# Designing a minibinder for a Nitrosopumilales integrase

The target is an integrase from Nitrosopumilales.

Target sequence: MKTIDIHNSKKRIEYAKLTIQKRFSEDNSKTACRFLDRLRLDNKSHGRVANYAECIRRILEIKDDKKIQEWSKEDIEQIHKTIADSDYANSVKKDTLLALKRLSLCGSLEIIKF

Starting binder: QPLSDKEMIRELMDRVAEIASSKDKSAADKAEIRALVRMIIRLLARDGDYAEYFGFDDDDVDDFLDYALAFRREAAQQ

Predicted starting complex, target first:
Amino acid sequence: MKTIDIHNSKKRIEYAKLTIQKRFSEDNSKTACRFLDRLRLDNKSHGRVANYAECIRRILEIKDDKKIQEWSKEDIEQIHKTIADSDYANSVKKDTLLALKRLSLCGSLEIIKF
Amino acid sequence: QPLSDKEMIRELMDRVAEIASSKDKSAADKAEIRALVRMIIRLLARDGDYAEYFGFDDDDVDDFLDYALAFRREAAQQ
């Protein structure tokens, strides 16, 4: 039986994480990678995790001058508007805006010490 | 003595985890979990006001619940 594209999705995730770590601030790269790693713990498919990683890259290309945990409503609105007004396909916009919502919320949880 | 927002979030997460660990969760248990998670989201969003900006349907709440439980488990292992 042939292995489906699981290997390719794992490579996509690894490549995306390395790209994020190379291109973006240390703080936001750490937050993004933790978010992606916790999706793995939650048994999300490799394909879903890879898609999230690509969405996060698009988000951080817009704003990386401030920690995700500290983004204000106005910061998030500006990112949202940039994505909504972009030339991306509608499905890419929808996925990226969903990722923005969930990343910003999950980032805020990280200030809590359990 | 009133709890801080962070203390309240911890207590709400403890209650969520207690219900979520039950083997025989009823529809009422699932509804209680979602209500508790929405309270957590509101407390987290106070400074950023982003919860009011986005709106969070039940799918968003369920996704956040999964993330938060994983984060809590990871923190407990450190």

All structures and outcomes here are computed rather than measured, so real binding may differ.

## Step 1: D63F

Q: How does D63F, in the binder's third helix, look for binding?

A: Promising: predicted binding improves. The aspartate forms salt bridges with target K44 and R102. Phenylalanine gives up the charge pairing but lies against the same residues and also reaches target F35, L39 and Y52. Covering this largely hydrophobic patch seems to be worth more than the bridges. The variant becomes the working design.

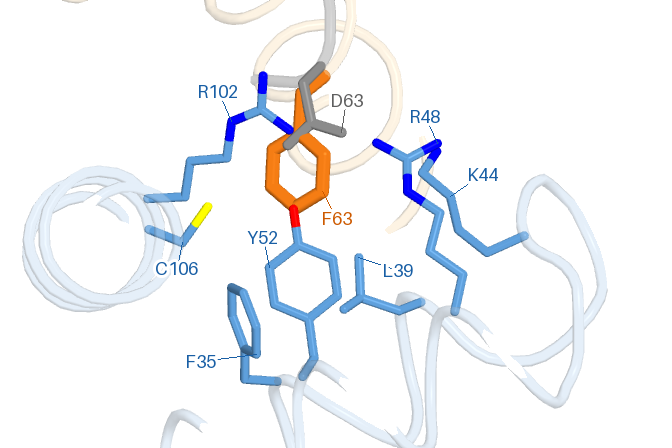
D63F among target F35, L39, K44, Y52 and R102, with the old side chain gray, the new one orange and target residues blue. In every panel, a dashed line is a polar contact in that particular model; the discussion ignores those that don't recur across predictions.

## Step 2: F71A

Q: Is F71A, in the third helix, likely to be harmful to binding?

A: No, it is predicted to be beneficial. Phenylalanine touches target R38, L109, E110 and F114, while alanine keeps only R38 and F114. Lost contacts do not explain a gain, though the large ring may have been crowding this spot. The working design takes on F71A.

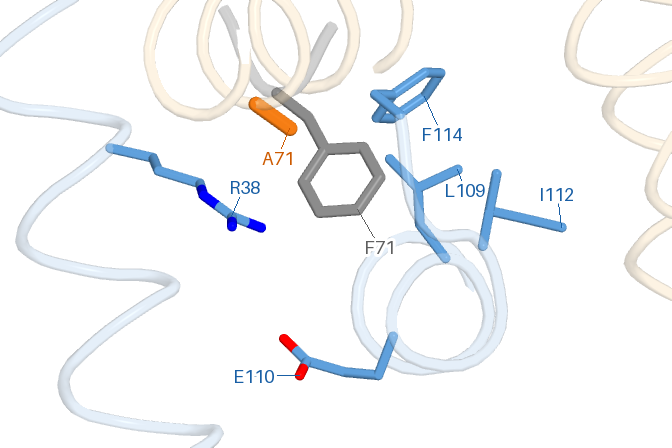
F71A beside target R38, L109, E110 and F114.

## Step 3: E74D

Q: Does the binder bind the target better with E74D?

A: No, predicted binding is about the same. Near the end of the third helix, the shorter acid retains the salt bridge to target R38 but no longer rests against R38 or L41. That packing appears to add little. The working design keeps E74.

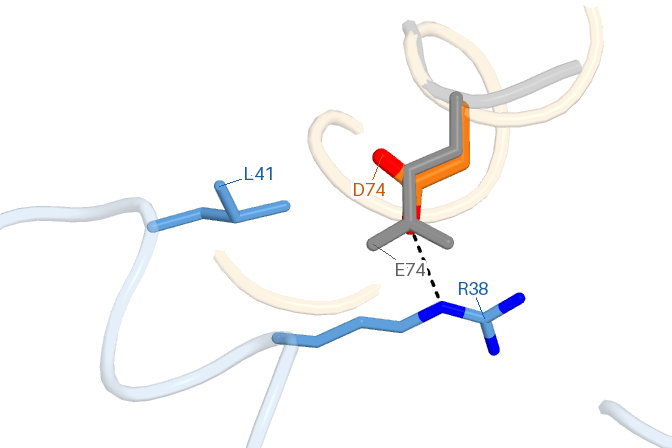
E74D with target R38 and L41.

## Step 4: S4T

Q: How does S4T look for binding?

A: Unremarkable, with modelled binding unchanged. In the loop before the first helix, neither serine nor threonine has a lasting contact with the target. Elsewhere, binder Y50 and Y53 pick up target S108 and I76, respectively, to no evident benefit. The swap is set aside.

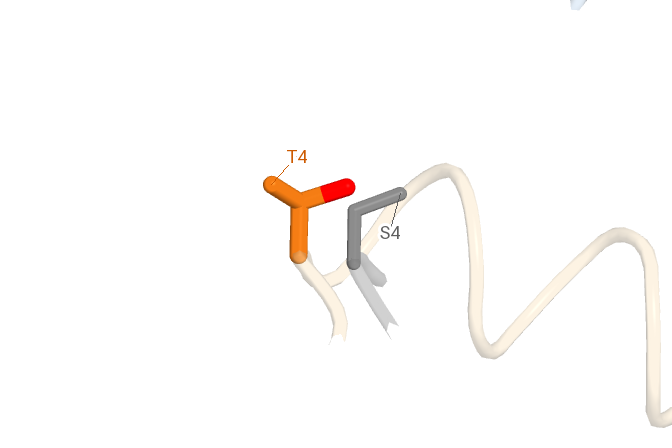
S4T, with no target residue near enough to show.

## Step 5: R10P

Q: Is R10P, in the first helix, likely to harm binding?

A: No, it is predicted to be neutral. Arginine's hydrogen bond to the backbone of target K113 gives way to a proline contact with target I112. Proline usually strains a helix, so the tolerance is surprising, and the hydrogen bond seems replaceable. The working design keeps R10.

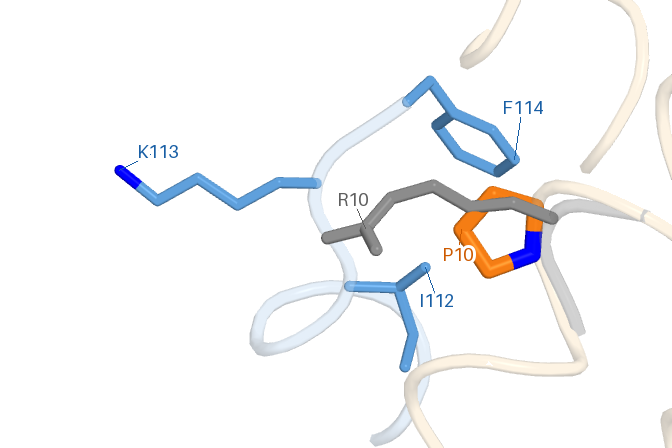
R10P near target I112, K113 and F114.

## Step 6: F63E

Q: Does the binder hold the target better with F63E?

A: No, predicted binding is far worse. Glutamate makes a salt bridge with target R102 but loses the ring's contacts with target F35, L39, K44, Y52 and C106, and the binder shifts position. As with the original aspartate, an acid seems a poor match for this oily patch. F63 stays in the binder.

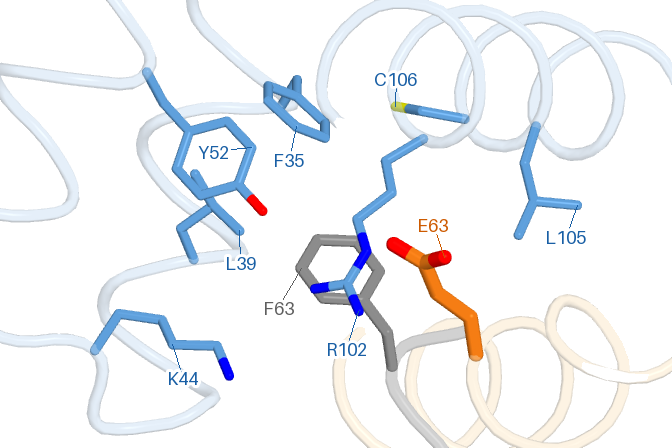
F63E among target F35, L39, K44, Y52, R102 and C106.

## Step 7: Y50H/D66E/Y67W/A75G

Q: How does Y50H/D66E/Y67W/A75G look for binding?

A: Poor; computed binding deteriorates. In the third helix, W67 hydrogen-bonds to the backbone of target C106 but lacks tyrosine's bond to target R38 and its contact with L109. Binder E66 loses a salt bridge to target K44, and G75 only grazes target F114. In the binder's loop, H50 gains target S104 and L105, apparently too little to compensate. No single swap can be blamed, and the set is dropped.

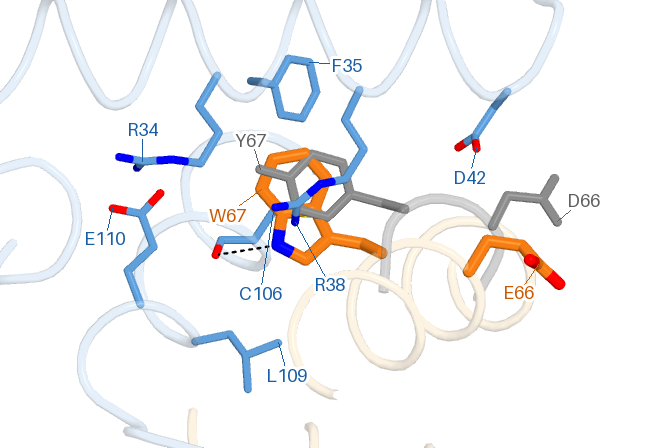
Y67W and D66E with target F35, R38, D42, C106 and L109.

## Step 8: K6E/Y53N/R72A/E74Q

Q: Is K6E/Y53N/R72A/E74Q likely to be harmful to binding?

A: Yes, it is predicted to be very harmful. Binder E6 loses target I111, N53 gives up the loop tyrosine's hold on target E77 and H80, and A72 scarcely reaches target F114. Binder Q74 trades the salt bridge to target R38 for a hydrogen bond. Several edges of the interface thin at once, leaving each swap's share unknown. None is kept.

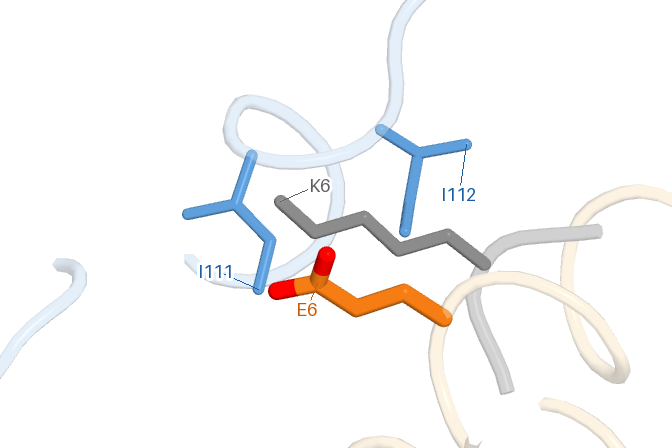
K6E beside target I111 and I112.

## Step 9: K6P

Q: Does the binder bind better with K6P?

A: No, about the same in the prediction. Lysine touches target I111 and I112, and proline only I112. Proline is often tolerated in a helix's first turn, as it seems to be here. The result suggests that losing target I111 does not alone explain step 8. The working design keeps K6.

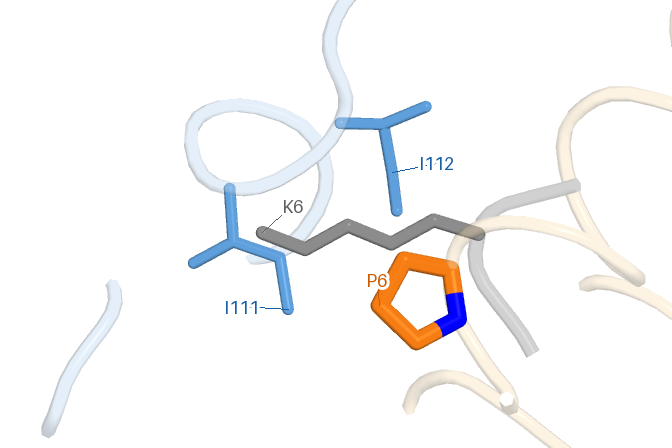
K6P beside target I111 and I112.

## Step 10: A70W

Q: How does A70W, in the third helix, look for binding?

A: Unremarkable, with predicted binding unchanged. Alanine just brushes target R38, whereas tryptophan spreads over R34, R38 and L41. However, binder F63 loses target K44 and Y52, and binder Y67 loses its hydrogen bond to target R38. The gains and losses may cancel. The swap is not adopted.

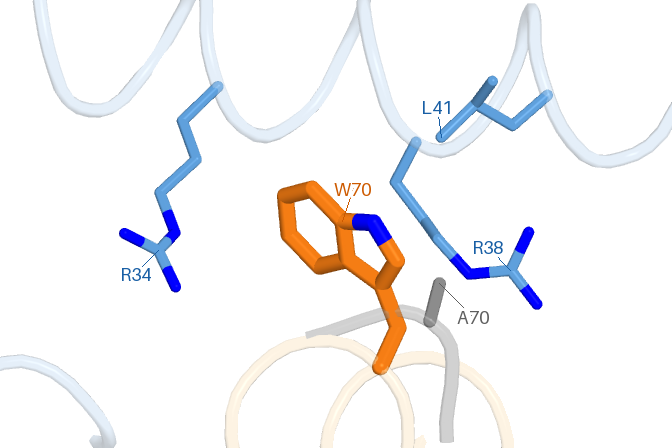
A70W with target R34, R38 and L41.

## Step 11: D60W

Q: Is D60W, early in the third helix, likely to harm binding?

A: Yes, the predicted harm is large. Aspartate forms salt bridges with target K101 and R102. Tryptophan lies against target R102, L105 and C106 but has no charge to offer, and binder F56 loses target K101 and L105. Both the missing charge and the added bulk could contribute. The working design keeps D60.

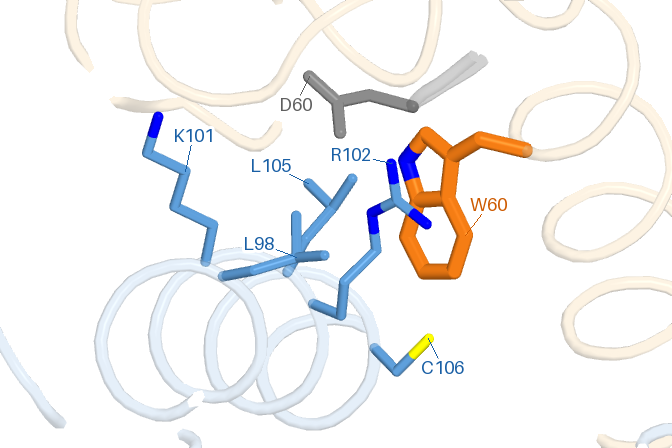
D60W among target K101, R102, L105 and C106.

## Step 12: F54I/Y67L/A68G/R73A

Q: Does the binder bind the target better with F54I/Y67L/A68G/R73A?

A: No, modelled binding is far worse. In the binder's loop, I54 keeps target K101 but loses I76. In the third helix, L67 loses target F35 and the hydrogen bond to R38, while A73 drops a salt bridge to target D42. Binder position 68 has little contact either way, though glycine may loosen the helix. These effects cannot be separated here, and the set is discarded.

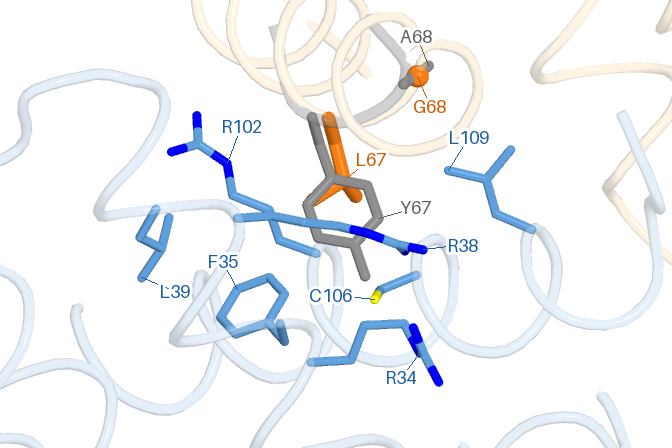
Y67L and A68G near target F35, R38, C106 and L109.

## Step 13: D24N/D49G/F63A/R72Y

Q: How does D24N/D49G/F63A/R72Y look for binding?

A: Unremarkable, with computed binding about level. In the binder's loops, position 24 stays clear of the target and G49 largely lets go of target K73. Binder Y72 meets target F114, as arginine does. Binder A63 retains only target R102 from the ring's broad footprint, so the contacts do not explain the level result. Another swap may compensate, or part of step 1's gain may come from simply removing the acid. The working design is unchanged.

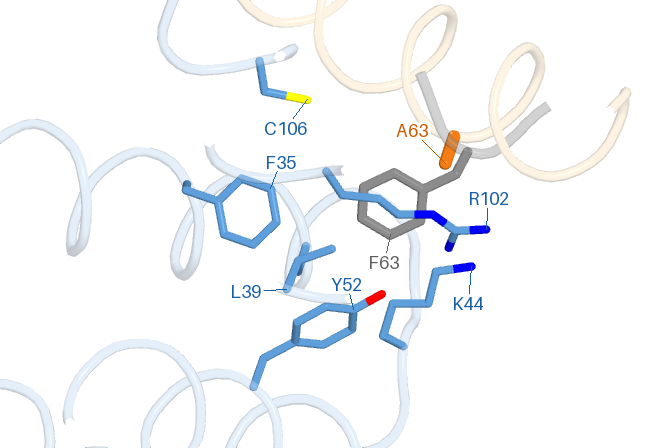
F63A among target F35, L39, K44, Y52, R102 and C106.

## Step 14: Y67L

Q: Is Y67L on its own likely to be harmful to binding?

A: Yes, it is expected to be harmful. Leucine still touches target F35, R38 and C106, but misses L109 and cannot form tyrosine's hydrogen bond to R38. Binder F63 also loses target C106. The site appears to suit a ring tipped with a hydroxyl, which may account for part of the declines in steps 7 and 12. The binder keeps Y67.

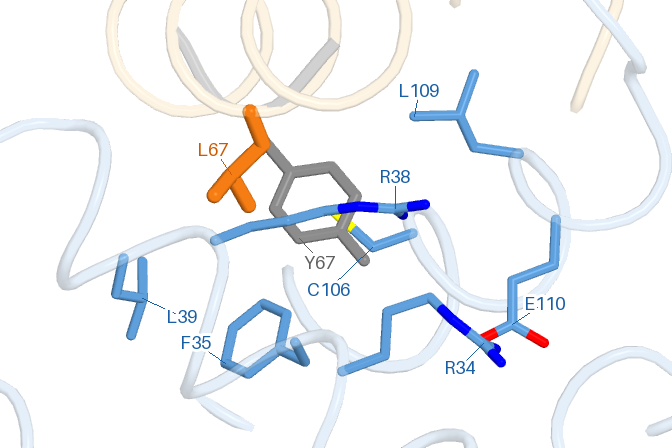
Y67L with target F35, R38, C106 and L109.

## Step 15: D60L

Q: Does the binder hold the target better with D60L?

A: No, predicted binding is far worse. Leucine touches target K101 and L105 but forfeits the salt bridges to K101 and R102. Binder D59 pairs with target R102 instead, without rescuing the result. Since leucine is much smaller than tryptophan and also fares badly, lost charge is the likelier common cause. D60 stays in the working design.

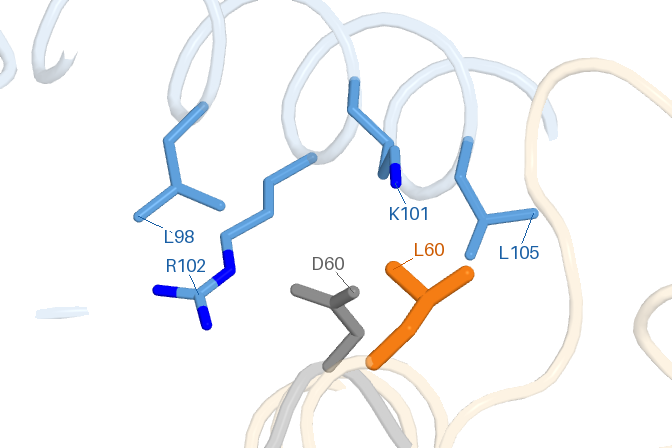
D60L beside target K101, R102 and L105.

## Step 16: K6D/Y50A/F63V/L69A

Q: How does K6D/Y50A/F63V/L69A look for binding?

A: Very poor; modelled binding deteriorates sharply. Binder V63 reaches only target R102, and binder D6 loses target I111. Binder A50 still meets target I76 and adds S104, while position 69 remains off the interface. Similar contact losses are tolerated in steps 9 and 13, so the cause is uncertain and may involve the missing ring at binder position 50 or the combination. Nothing is carried forward.

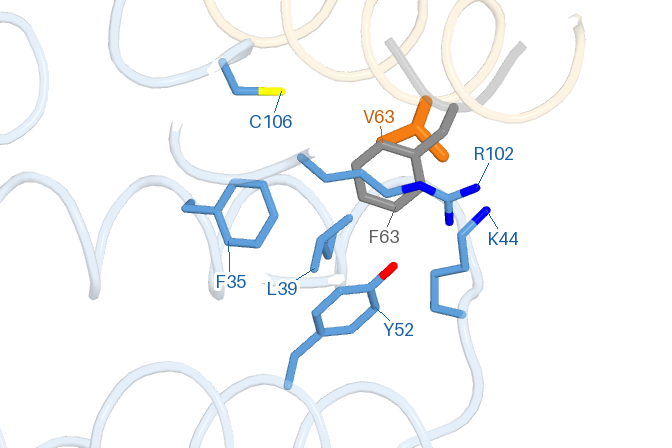
F63V among target F35, L39, K44, Y52, R102 and C106.

## Step 17: R42A/D47R/G55E/R72Y

Q: Is R42A/D47R/G55E/R72Y likely to harm binding?

A: No, it is predicted to help. In the binder's second helix, R47 reaches target I111 where aspartate has no stable contact, and position 42 stays off the interface. In the loop, E55 makes a backbone hydrogen bond to target K101, which glycine only skims. Binder Y72 keeps the contact with target F114. Elsewhere, binder L44 gains target L105, and binder Y53 gains target I76 and a hydrogen bond to H80. The fit seems snugger, though no swap can be credited alone. All four join the working design.

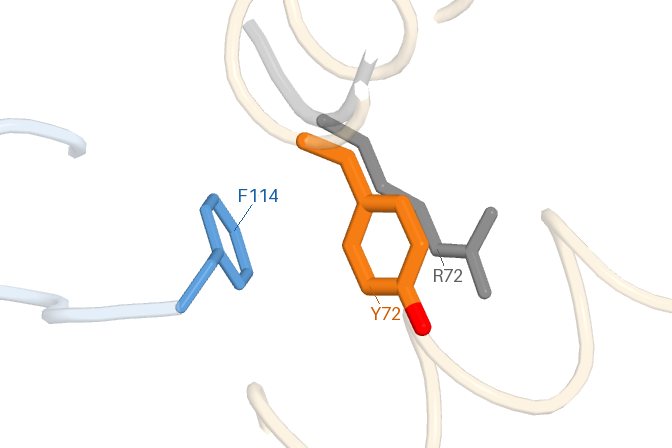
R72Y beside target F114.

## Step 18: Y53F

Q: Does the binder bind the target better with Y53F?

A: No, predicted binding is about the same. The loop's ring still lies against target I76, E77 and H80, and only the hydrogen bond to H80 disappears. The hydroxyl therefore seems to contribute little. The working design keeps Y53.

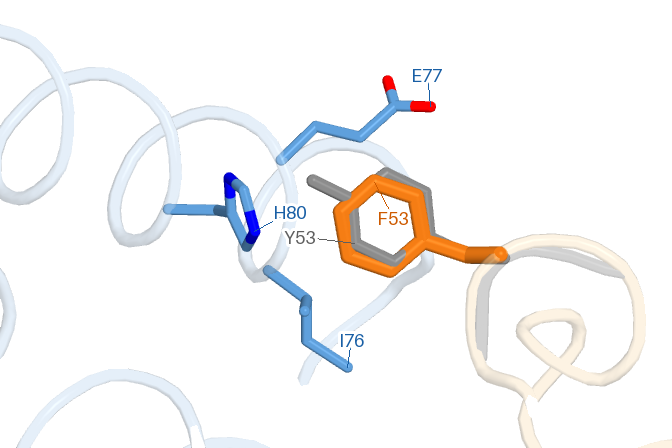
Y53F with target I76, E77 and H80.

## Step 19: A51L

Q: How does A51L, in the same loop, look for binding?

A: Unremarkable, with computed binding unchanged. Alanine has no regular partner, whereas leucine reaches target S104 and L105. Binder L44 meanwhile exchanges target L105 for I111, so the packing may be rearranged more than improved. The swap is left out.

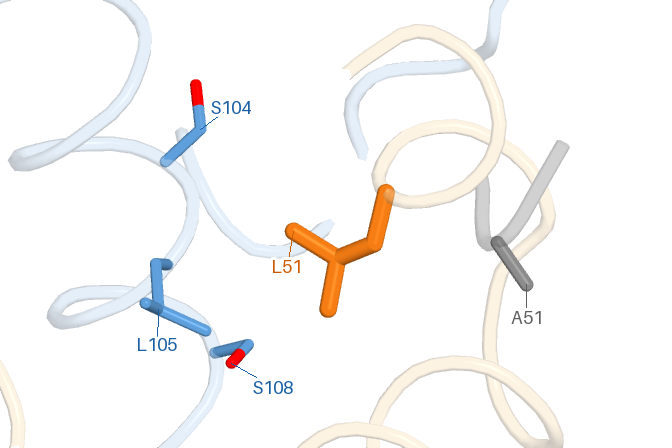
A51L near target S104, L105 and S108, with the old binder overlaid on the new pose.

## The resulting design

The best design overall carries R42A/D47R/G55E/D63F/F71A/R72Y, from steps 1, 2 and 17. It is predicted to bind far better than the start, and its interface is modelled with confidence.

Final binder: QPLSDKEMIRELMDRVAEIASSKDKSAADKAEIRALVRMIIALLARRGDYAEYFEFDDDDVDFFLDYALAAYREAAQQ

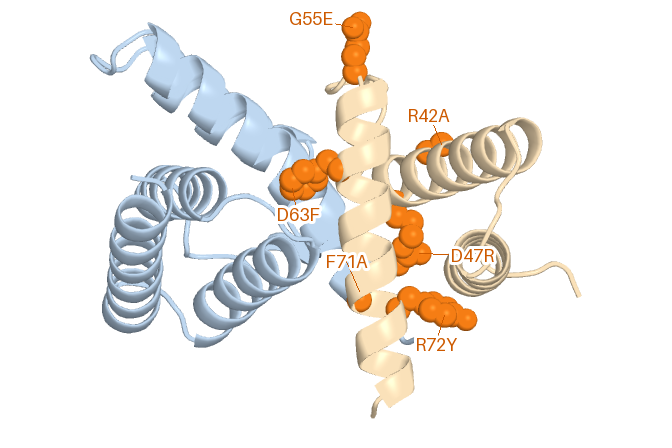
The whole final complex, with the target pale blue, the binder pale orange and side chains that differ from the start as orange spheres.

## What this target wants from a binder

The predictions most clearly favor three features of the binder's third helix. Position 60 calls for an acid to pair with target K101 and R102. Position 63 does better with phenylalanine than with an acid against target F35, L39 and Y52, although alanine is tolerated in one combination. Position 67 favors tyrosine, lying against target F35, C106 and L109 and hydrogen-bonding to R38.

Around these, the modelled interface uses the binder's loop aromatics Y50, Y53, F54 and F56 to cover the target around I76, H80 and K101. Binder I41, L44 and F64 supply hydrophobic contact near target L105, but are never varied. Binder positions 4, 6, 10, 51, 70 and 74 accept the single swaps tried with little effect.

The predictions argue against hydrophobic replacements at binder position 60, acids at 63 and leucine at 67. They also favor alanine over phenylalanine at 71, so a bigger side chain with more contacts is no guarantee of a better design.